Q: The target is phage baseplate assembly protein V from Bacteroidia, possibly one domain of it: MSKELEEIRRKFQGVFGNDGDAVFQAVVTEVNEDEFTCTVRRDEQVDFFDVRLRGLVNADLQGFAFIPRLQSVVLVCRIGKSNELFVCCFTEIDKVIFTDNDLKLVVDLDNIDIKKGDKIAVHVDKEKLEVTNDKVNVLHEGSALTVTAGSTTVKTSTGGVTITRGGSGLKKTLDDMLTAIQALTVPTPHGISGTPVNAAKFAAIQSDLPNYLEG

The starting minibinder is: RRQRMRLTIGNFTLDVERYDDDDDDDDDDGYTYDLNVTVAGRPYDFRIVSDDDIAAYDRFLDALEDEIDAR

Structure prediction before any mutation:
Amino acid sequence: MSKELEEIRRKFQGVFGNDGDAVFQAVVTEVNEDEFTCTVRRDEQVDFFDVRLRGLVNADLQGFAFIPRLQSVVLVCRIGKSNELFVCCFTEIDKVIFTDNDLKLVVDLDNIDIKKGDKIAVHVDKEKLEVTNDKVNVLHEGSALTVTAGSTTVKTSTGGVTITRGGSGLKKTLDDMLTAIQALTVPTPHGISGTPVNAAKFAAIQSDLPNYLEG
Amino acid sequence: RRQRMRLTIGNFTLDVERYDDDDDDDDDDGYTYDLNVTVAGRPYDFRIVSDDDIAAYDRFLDALEDEIDAR
Repeated sequence: MSKELEEIRRKFQGVFGNDGDAVFQAVVTEVNEDEFTCTVRRDEQVDFFDVRLRGLVNADLQGFAFIPRLQSVVLVCRIGKSNELFVCCFTEIDKVIFTDNDLKLVVDLDNIDIKKGDKIAVHVDKEKLEVTNDKVNVLHEGSALTVTAGSTTVKTSTGGVTITRGGSGLKKTLDDMLTAIQALTVPTPHGISGTPVNAAKFAAIQSDLPNYLEG
Repeated sequence: RRQRMRLTIGNFTLDVERYDDDDDDDDDDGYTYDLNVTVAGRPYDFRIVSDDDIAAYDRFLDALEDEIDAR
């Protein structure tokens, strides 16, 4: 009995008393992302609840917050001589969040997301990089970079360049023009001309278009 | 505003809740500590009012020792 009470008193004085550590190491056992708090366990014996992950609790996030991984080690600081605690150093982090008015940045293990207001977004994952607003989308995915605005597309891929809008496109226009030139006739005083004597040269130019134009 | 802590050492289990009773008056007399401890299966409950965490815990430990020694 007396030996056990001495151990309890020593634990209290080491953690909570005037000799208590201002900074101590602990393991994260629970996370409350909505409140930006966590539960930590020190020495397998002491649980501290409602440890702050940010300066204010129960308010909308402004600034940075870090979400620690469960079972990761953290350093915990006391506020003065109280049991008001916050995490001052993290080791493993599942998520980083920054919020300031209509700007939001979220980074987790799989994604980077940035939003400004309702319209502008940047997204990165292992498959793609995408930048968009409510009118223009820029997408890098696989072997292609695609810029889209409504039905207008400019795309660079390993097969060449695409410039299109709706049913119209640069390759189609050039193909049609070269075909029309090969069939060109003009009126003369002696009747309608034949087609160009050098039509084969235009056909050769036309056959080269697919080397760098996909559409 | 509330704080909660739990300590477990062998057959001792202690739950602490500290809260601030700001609605009594404008006098800022500190915090109320509710301490619920179980020692070898026997429950003890303490309520301590203090403006200092360290003083509150020292008073608790002294009171607990007195209660156990009285038995």

All structures and binding outcomes here are computed, not measured.

With valine in place of the binder's Ile54, is predicted binding tightened or loosened?

A: Seemingly neither. Ile54, on the binder's helix, rests against target Gly17 and Asn18. The shorter valine keeps only Gly17, suggesting the other contact matters little. The start remains the working design.

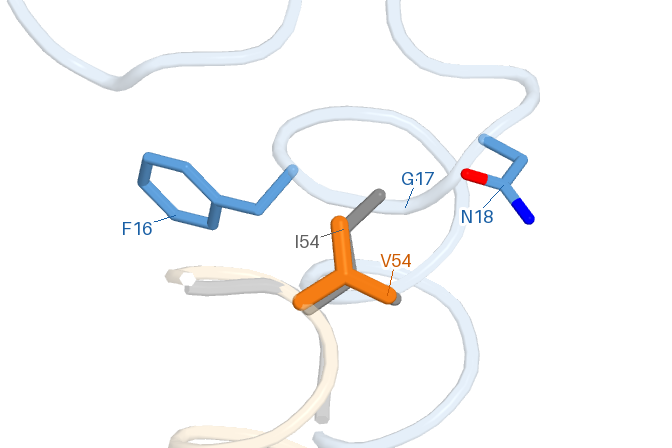
Valine (orange, new) in place of Ile54 (gray, old), with target Phe16, Gly17 and Asn18 (blue). Throughout, dashed lines are the polar contacts of just the one model drawn; the text follows the consensus of the predictions, so the two can differ.

Q: Is the mutant with lysine in place of Leu14 and tryptophan in place of Phe60 a weaker or stronger partner?

A: Far weaker, the predictions say, with no reliable pose. Leu14, on the second strand, lies against target Phe12, which helical Phe60 grazes. Charge or extra bulk may disrupt this greasy region, but the replacements can't be separated.

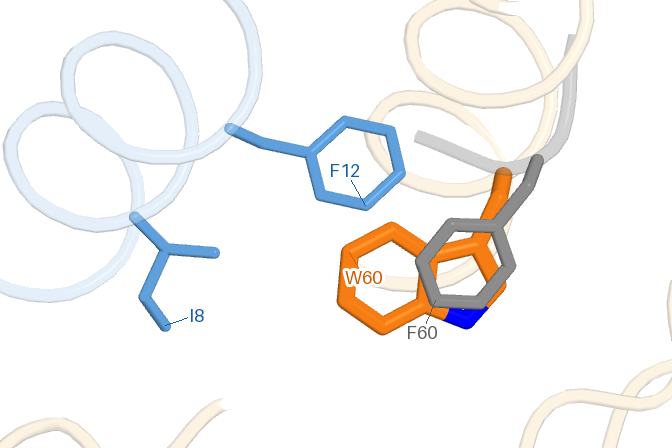
Tryptophan in place of Phe60, with target Ile8 and Phe12.

Q: Do asparagine in place of Thr8 and aspartate in place of Leu64 leave the target bound more firmly?

A: No, less firmly as modelled, and the binder's placement becomes uncertain. Thr8, on the first strand, pairs its backbone with target Gln45, while helical Leu64 meets target Leu5. Asparagine suits strands less well and aspartate suits oily neighbours poorly, so either could be responsible.

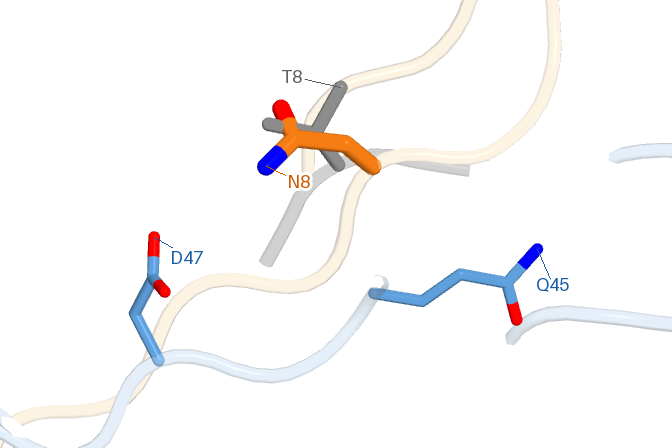
Asparagine in place of Thr8, with target Gln45 and Asp47.

Q: Does arginine in place of Ile54 undermine the working design?

A: No, predicted binding keeps pace. Packing against target Gly17 and Asn18 gives way to a salt bridge with target Asp19, perhaps an even trade. Isoleucine stays.

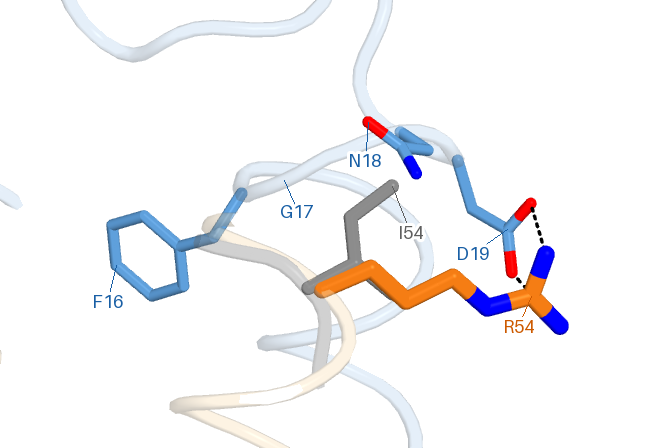
Arginine in place of Ile54, with target Gly17, Asn18 and Asp19.

Q: Do serine in place of Arg1 and methionine in place of Tyr57 push affinity up or down?

A: Up, by prediction, and both enter the working design. Arg1, at the binder's tip, sits near the like-charged target Arg52; serine instead hydrogen-bonds to target Asn83 and Glu84. On the helix, Tyr57 touches target Phe12 and Phe16 and hydrogen-bonds to Asn83, whereas methionine lies against target Arg9, Phe12 and Gln13. The whole pose shifts. Less repulsion and more flexible packing may both help, but neither replacement earns sole credit.

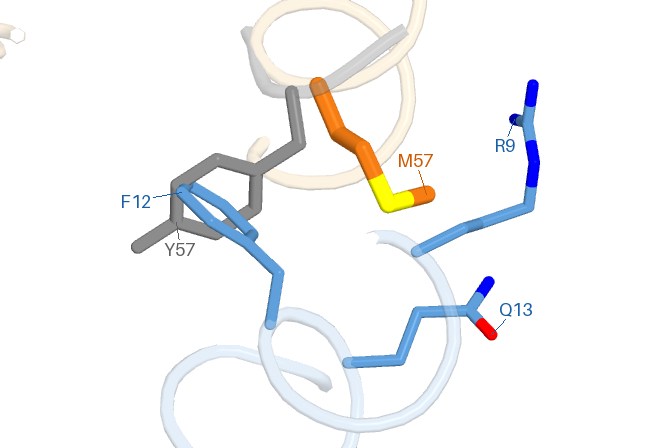
Methionine in place of Tyr57, the old binder laid onto the new pose, with target Arg9, Phe12 and Gln13.

Q: With phenylalanine in place of Met57, is binding tightened or loosened?

A: Loosened, going by the prediction. The ring keeps target Arg9 and Phe12 and trades Gln13 for Ile8, while binder Ser1 loses its bond to target Asn83. Pliable methionine may fit here better than a rigid ring.

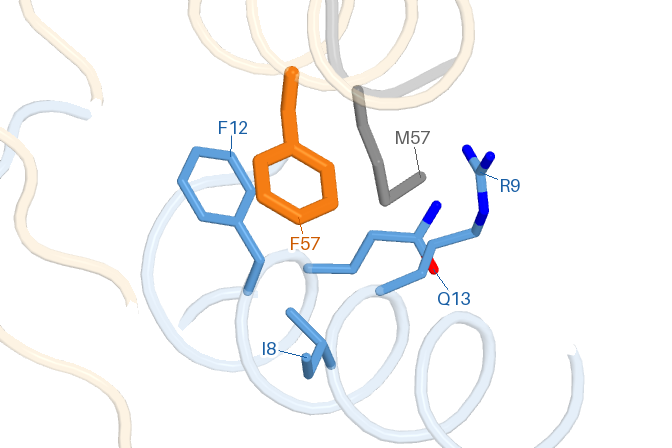
Phenylalanine in place of Met57, with target Ile8, Arg9, Phe12 and Gln13.

Q: Is the mutant with proline in place of Asp53 a weaker or stronger partner?

A: Stronger, as computed, so proline is carried forward. This helix position keeps its contact with target Phe16 but loses a hydrogen bond to the backbone of target Gly17. A nonpolar ring plausibly suits that aromatic neighbour better than a charge does, and may also steady the helix's start.

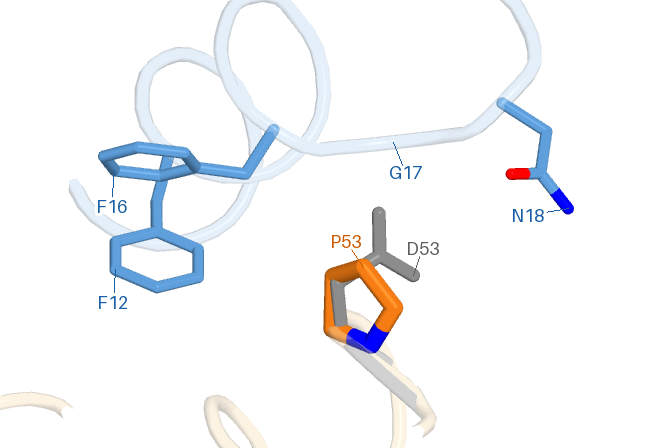
Proline in place of Asp53, with target Phe16 and Gly17.

Q: Do glutamine in place of Glu65 and phenylalanine in place of Ile68 hold the target more firmly?

A: No, about as firmly in the predictions, and neither is kept. These helix positions lose steady contact with target Leu5 and Met1, respectively, which suggests those contacts contribute little.

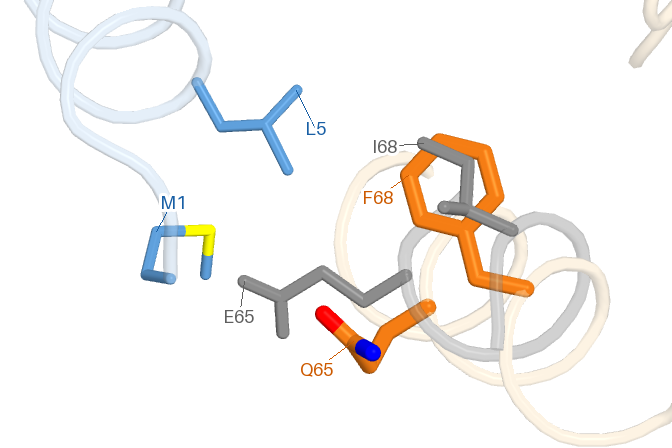
Glutamine in place of Glu65 and phenylalanine in place of Ile68, with target Met1 and Leu5.

Q: Do phenylalanine in place of Leu14 and aspartate in place of Glu65 undermine the working design?

A: Yes, expected binding weakens. Phenylalanine settles against target Ile8, which leucine only brushes, while the shorter aspartate nearly loses target Leu5. Binder Tyr33 also leaves target Phe12. The ring may crowd its neighbours, or aspartate may destabilize the helix.

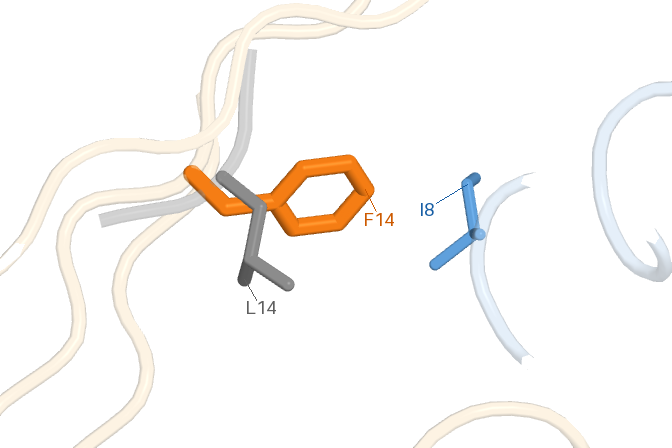
Phenylalanine in place of Leu14, with target Ile8.

Q: Do phenylalanine in place of Val16 and aspartate in place of Met57 push affinity up or down?

A: Sharply down, as predicted. On the second strand, the new ring meets target Phe12 and Phe16, as valine does. Aspartate loses methionine's packing against target Arg9 and scarcely reaches Phe12. A charge beside that hydrophobic patch is a plausible cause, though the ring's bulk could contribute.

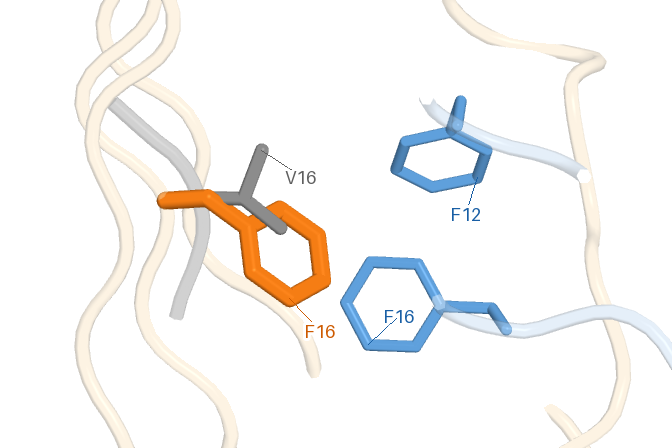
Phenylalanine in place of binder Val16, with target Phe12 and Phe16.

Q: With phenylalanine in place of Leu7, is binding tightened or loosened?

A: Seemingly neither, as modelled, so leucine stays. This first-strand position keeps target Lys11 and Val46 and adds Phe12, but binder Arg2 loses its salt bridge to target Asp50. A larger nonpolar group seems tolerated without benefit.

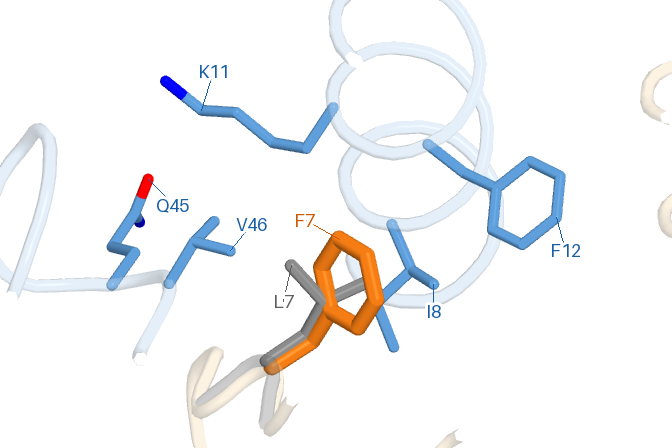
Phenylalanine in place of Leu7, with target Lys11, Phe12 and Val46.

Q: Is the mutant with tyrosine in place of Glu65 a weaker or stronger partner?

A: Apparently neither, by computation, and glutamate stays. Both side chains lean on target Leu5, so the charge seems dispensable here.

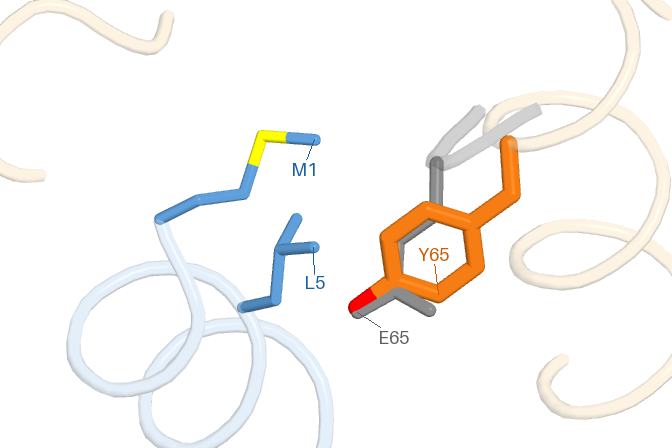
Tyrosine in place of Glu65, with target Met1 and Leu5.

Q: Does asparagine in place of Tyr19 leave the target bound more firmly?

A: No, the predicted hold is about the same, and tyrosine remains. Either residue at this second-strand position only skims target Asn83, so there is probably little to gain or lose.

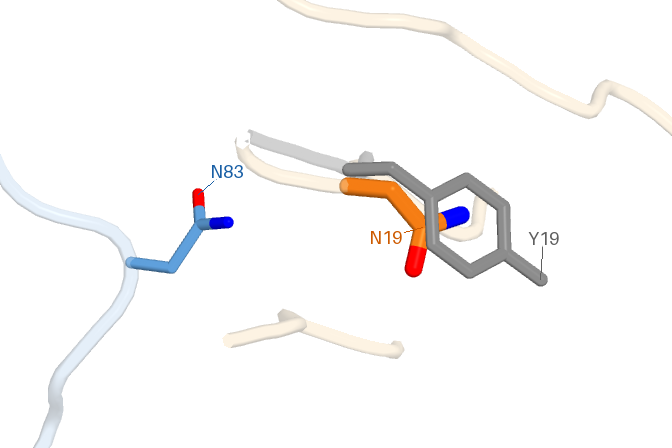
Asparagine in place of Tyr19, with target Asn83.

Q: Does serine in place of Leu7 undermine the working design?

A: Yes, severely, in the predictions. Leucine nestles against target Lys11 and Val46, whereas small, polar serine hardly reaches target Lys11 and Gln45. Binder Met5 also loses target Phe48. This strand appears to need nonpolar bulk here.

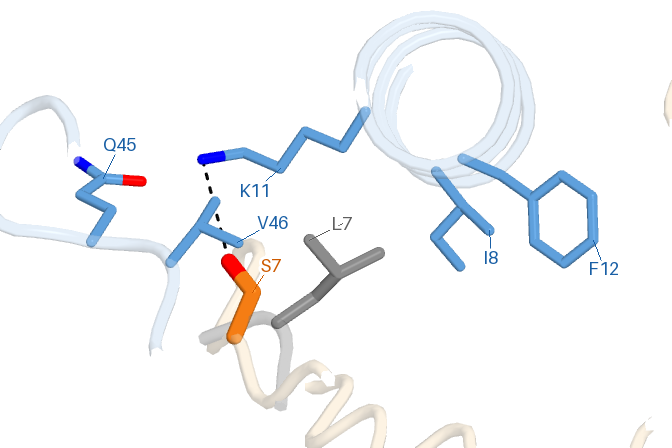
Serine in place of Leu7, with target Lys11, Gln45 and Val46.

Q: Do tyrosine in place of Leu7 and isoleucine in place of Met57 push affinity up or down?

A: Far down, as computed. Tyrosine still meets target Lys11 and Val46, and isoleucine still meets target Arg9 and Phe12. The contacts don't explain the drop or reveal which replacement causes it.

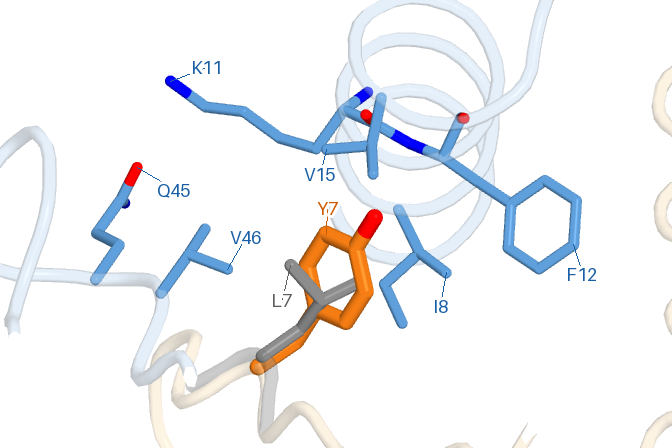
Tyrosine in place of Leu7, with target Lys11, Phe12 and Val46.

Q: With valine in place of Tyr33, is binding tightened or loosened?

A: Greatly loosened, by prediction. Tyr33 reaches from the third strand to target Phe12 and Phe16, while valine makes no lasting target contact. Binder Gln3 loses target Phe16 too. Valine is probably too short to cover that aromatic pair.

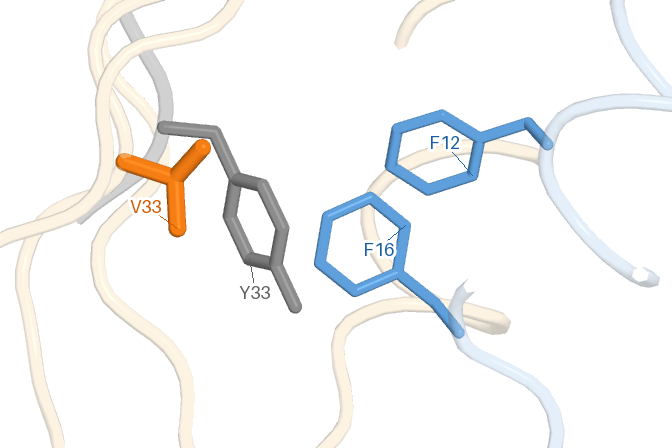
Valine in place of Tyr33, with target Phe12 and Phe16.

Q: Is the mutant with leucine in place of Gln3 a weaker or stronger partner?

A: Stronger, it appears from the modelling, and leucine joins the working design. This first-strand position gives up a hydrogen bond to target Arg78, keeps target Phe16, Asn83 and Leu85, and adds Phe48. Those largely hydrophobic surroundings likely suit leucine better than an amide.

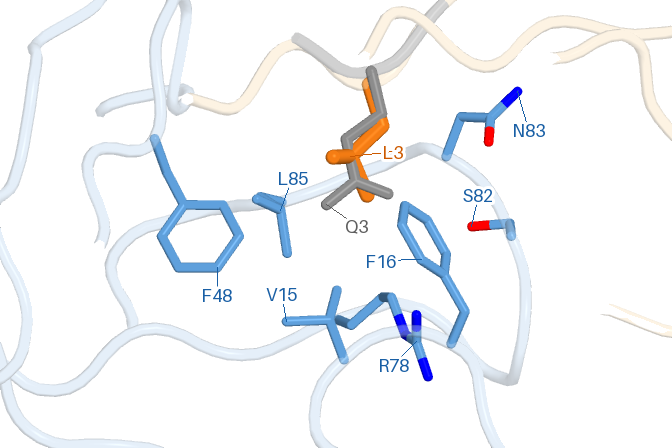
Leucine in place of Gln3, with target Phe16, Phe48, Arg78, Asn83 and Leu85.

Q: Which design comes out best overall?

A: That last mutant, predicted to bind far better than the start. It carries Ser1, Leu3, Pro53 and Met57: SRLRMRLTIGNFTLDVERYDDDDDDDDDDGYTYDLNVTVAGRPYDFRIVSDDPIAAMDRFLDALEDEIDAR

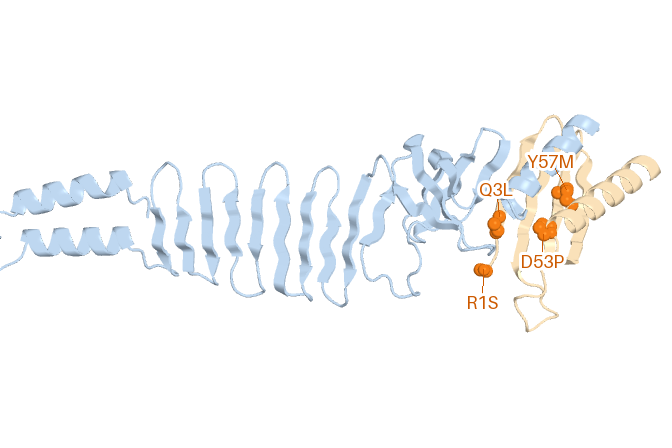
The final complex, with the target pale blue, the binder pale orange and side chains that differ from the start as orange spheres.

Q: What does this target want from a binder?

A: The predictions favor a strand whose backbone pairs through binder Arg4, Arg6 and Thr8 with target Phe49, Asp47 and Gln45, together with hydrophobic cover around target Phe12, Phe16, Val46 and Phe48. On the binder, that means leucine at position 3, leucine or phenylalanine at 7, a large ring like tyrosine at 33, proline at 53 and flexible methionine at 57. Serine at 1 is favored too, though only seen alongside other replacements. Positions 19, 54 and 65 allow some variety.

They disfavor small side chains at binder positions 7 and 33, and phenylalanine at 57. Charges at 14, 57 and 64 also look best avoided, although that evidence comes entirely from paired replacements.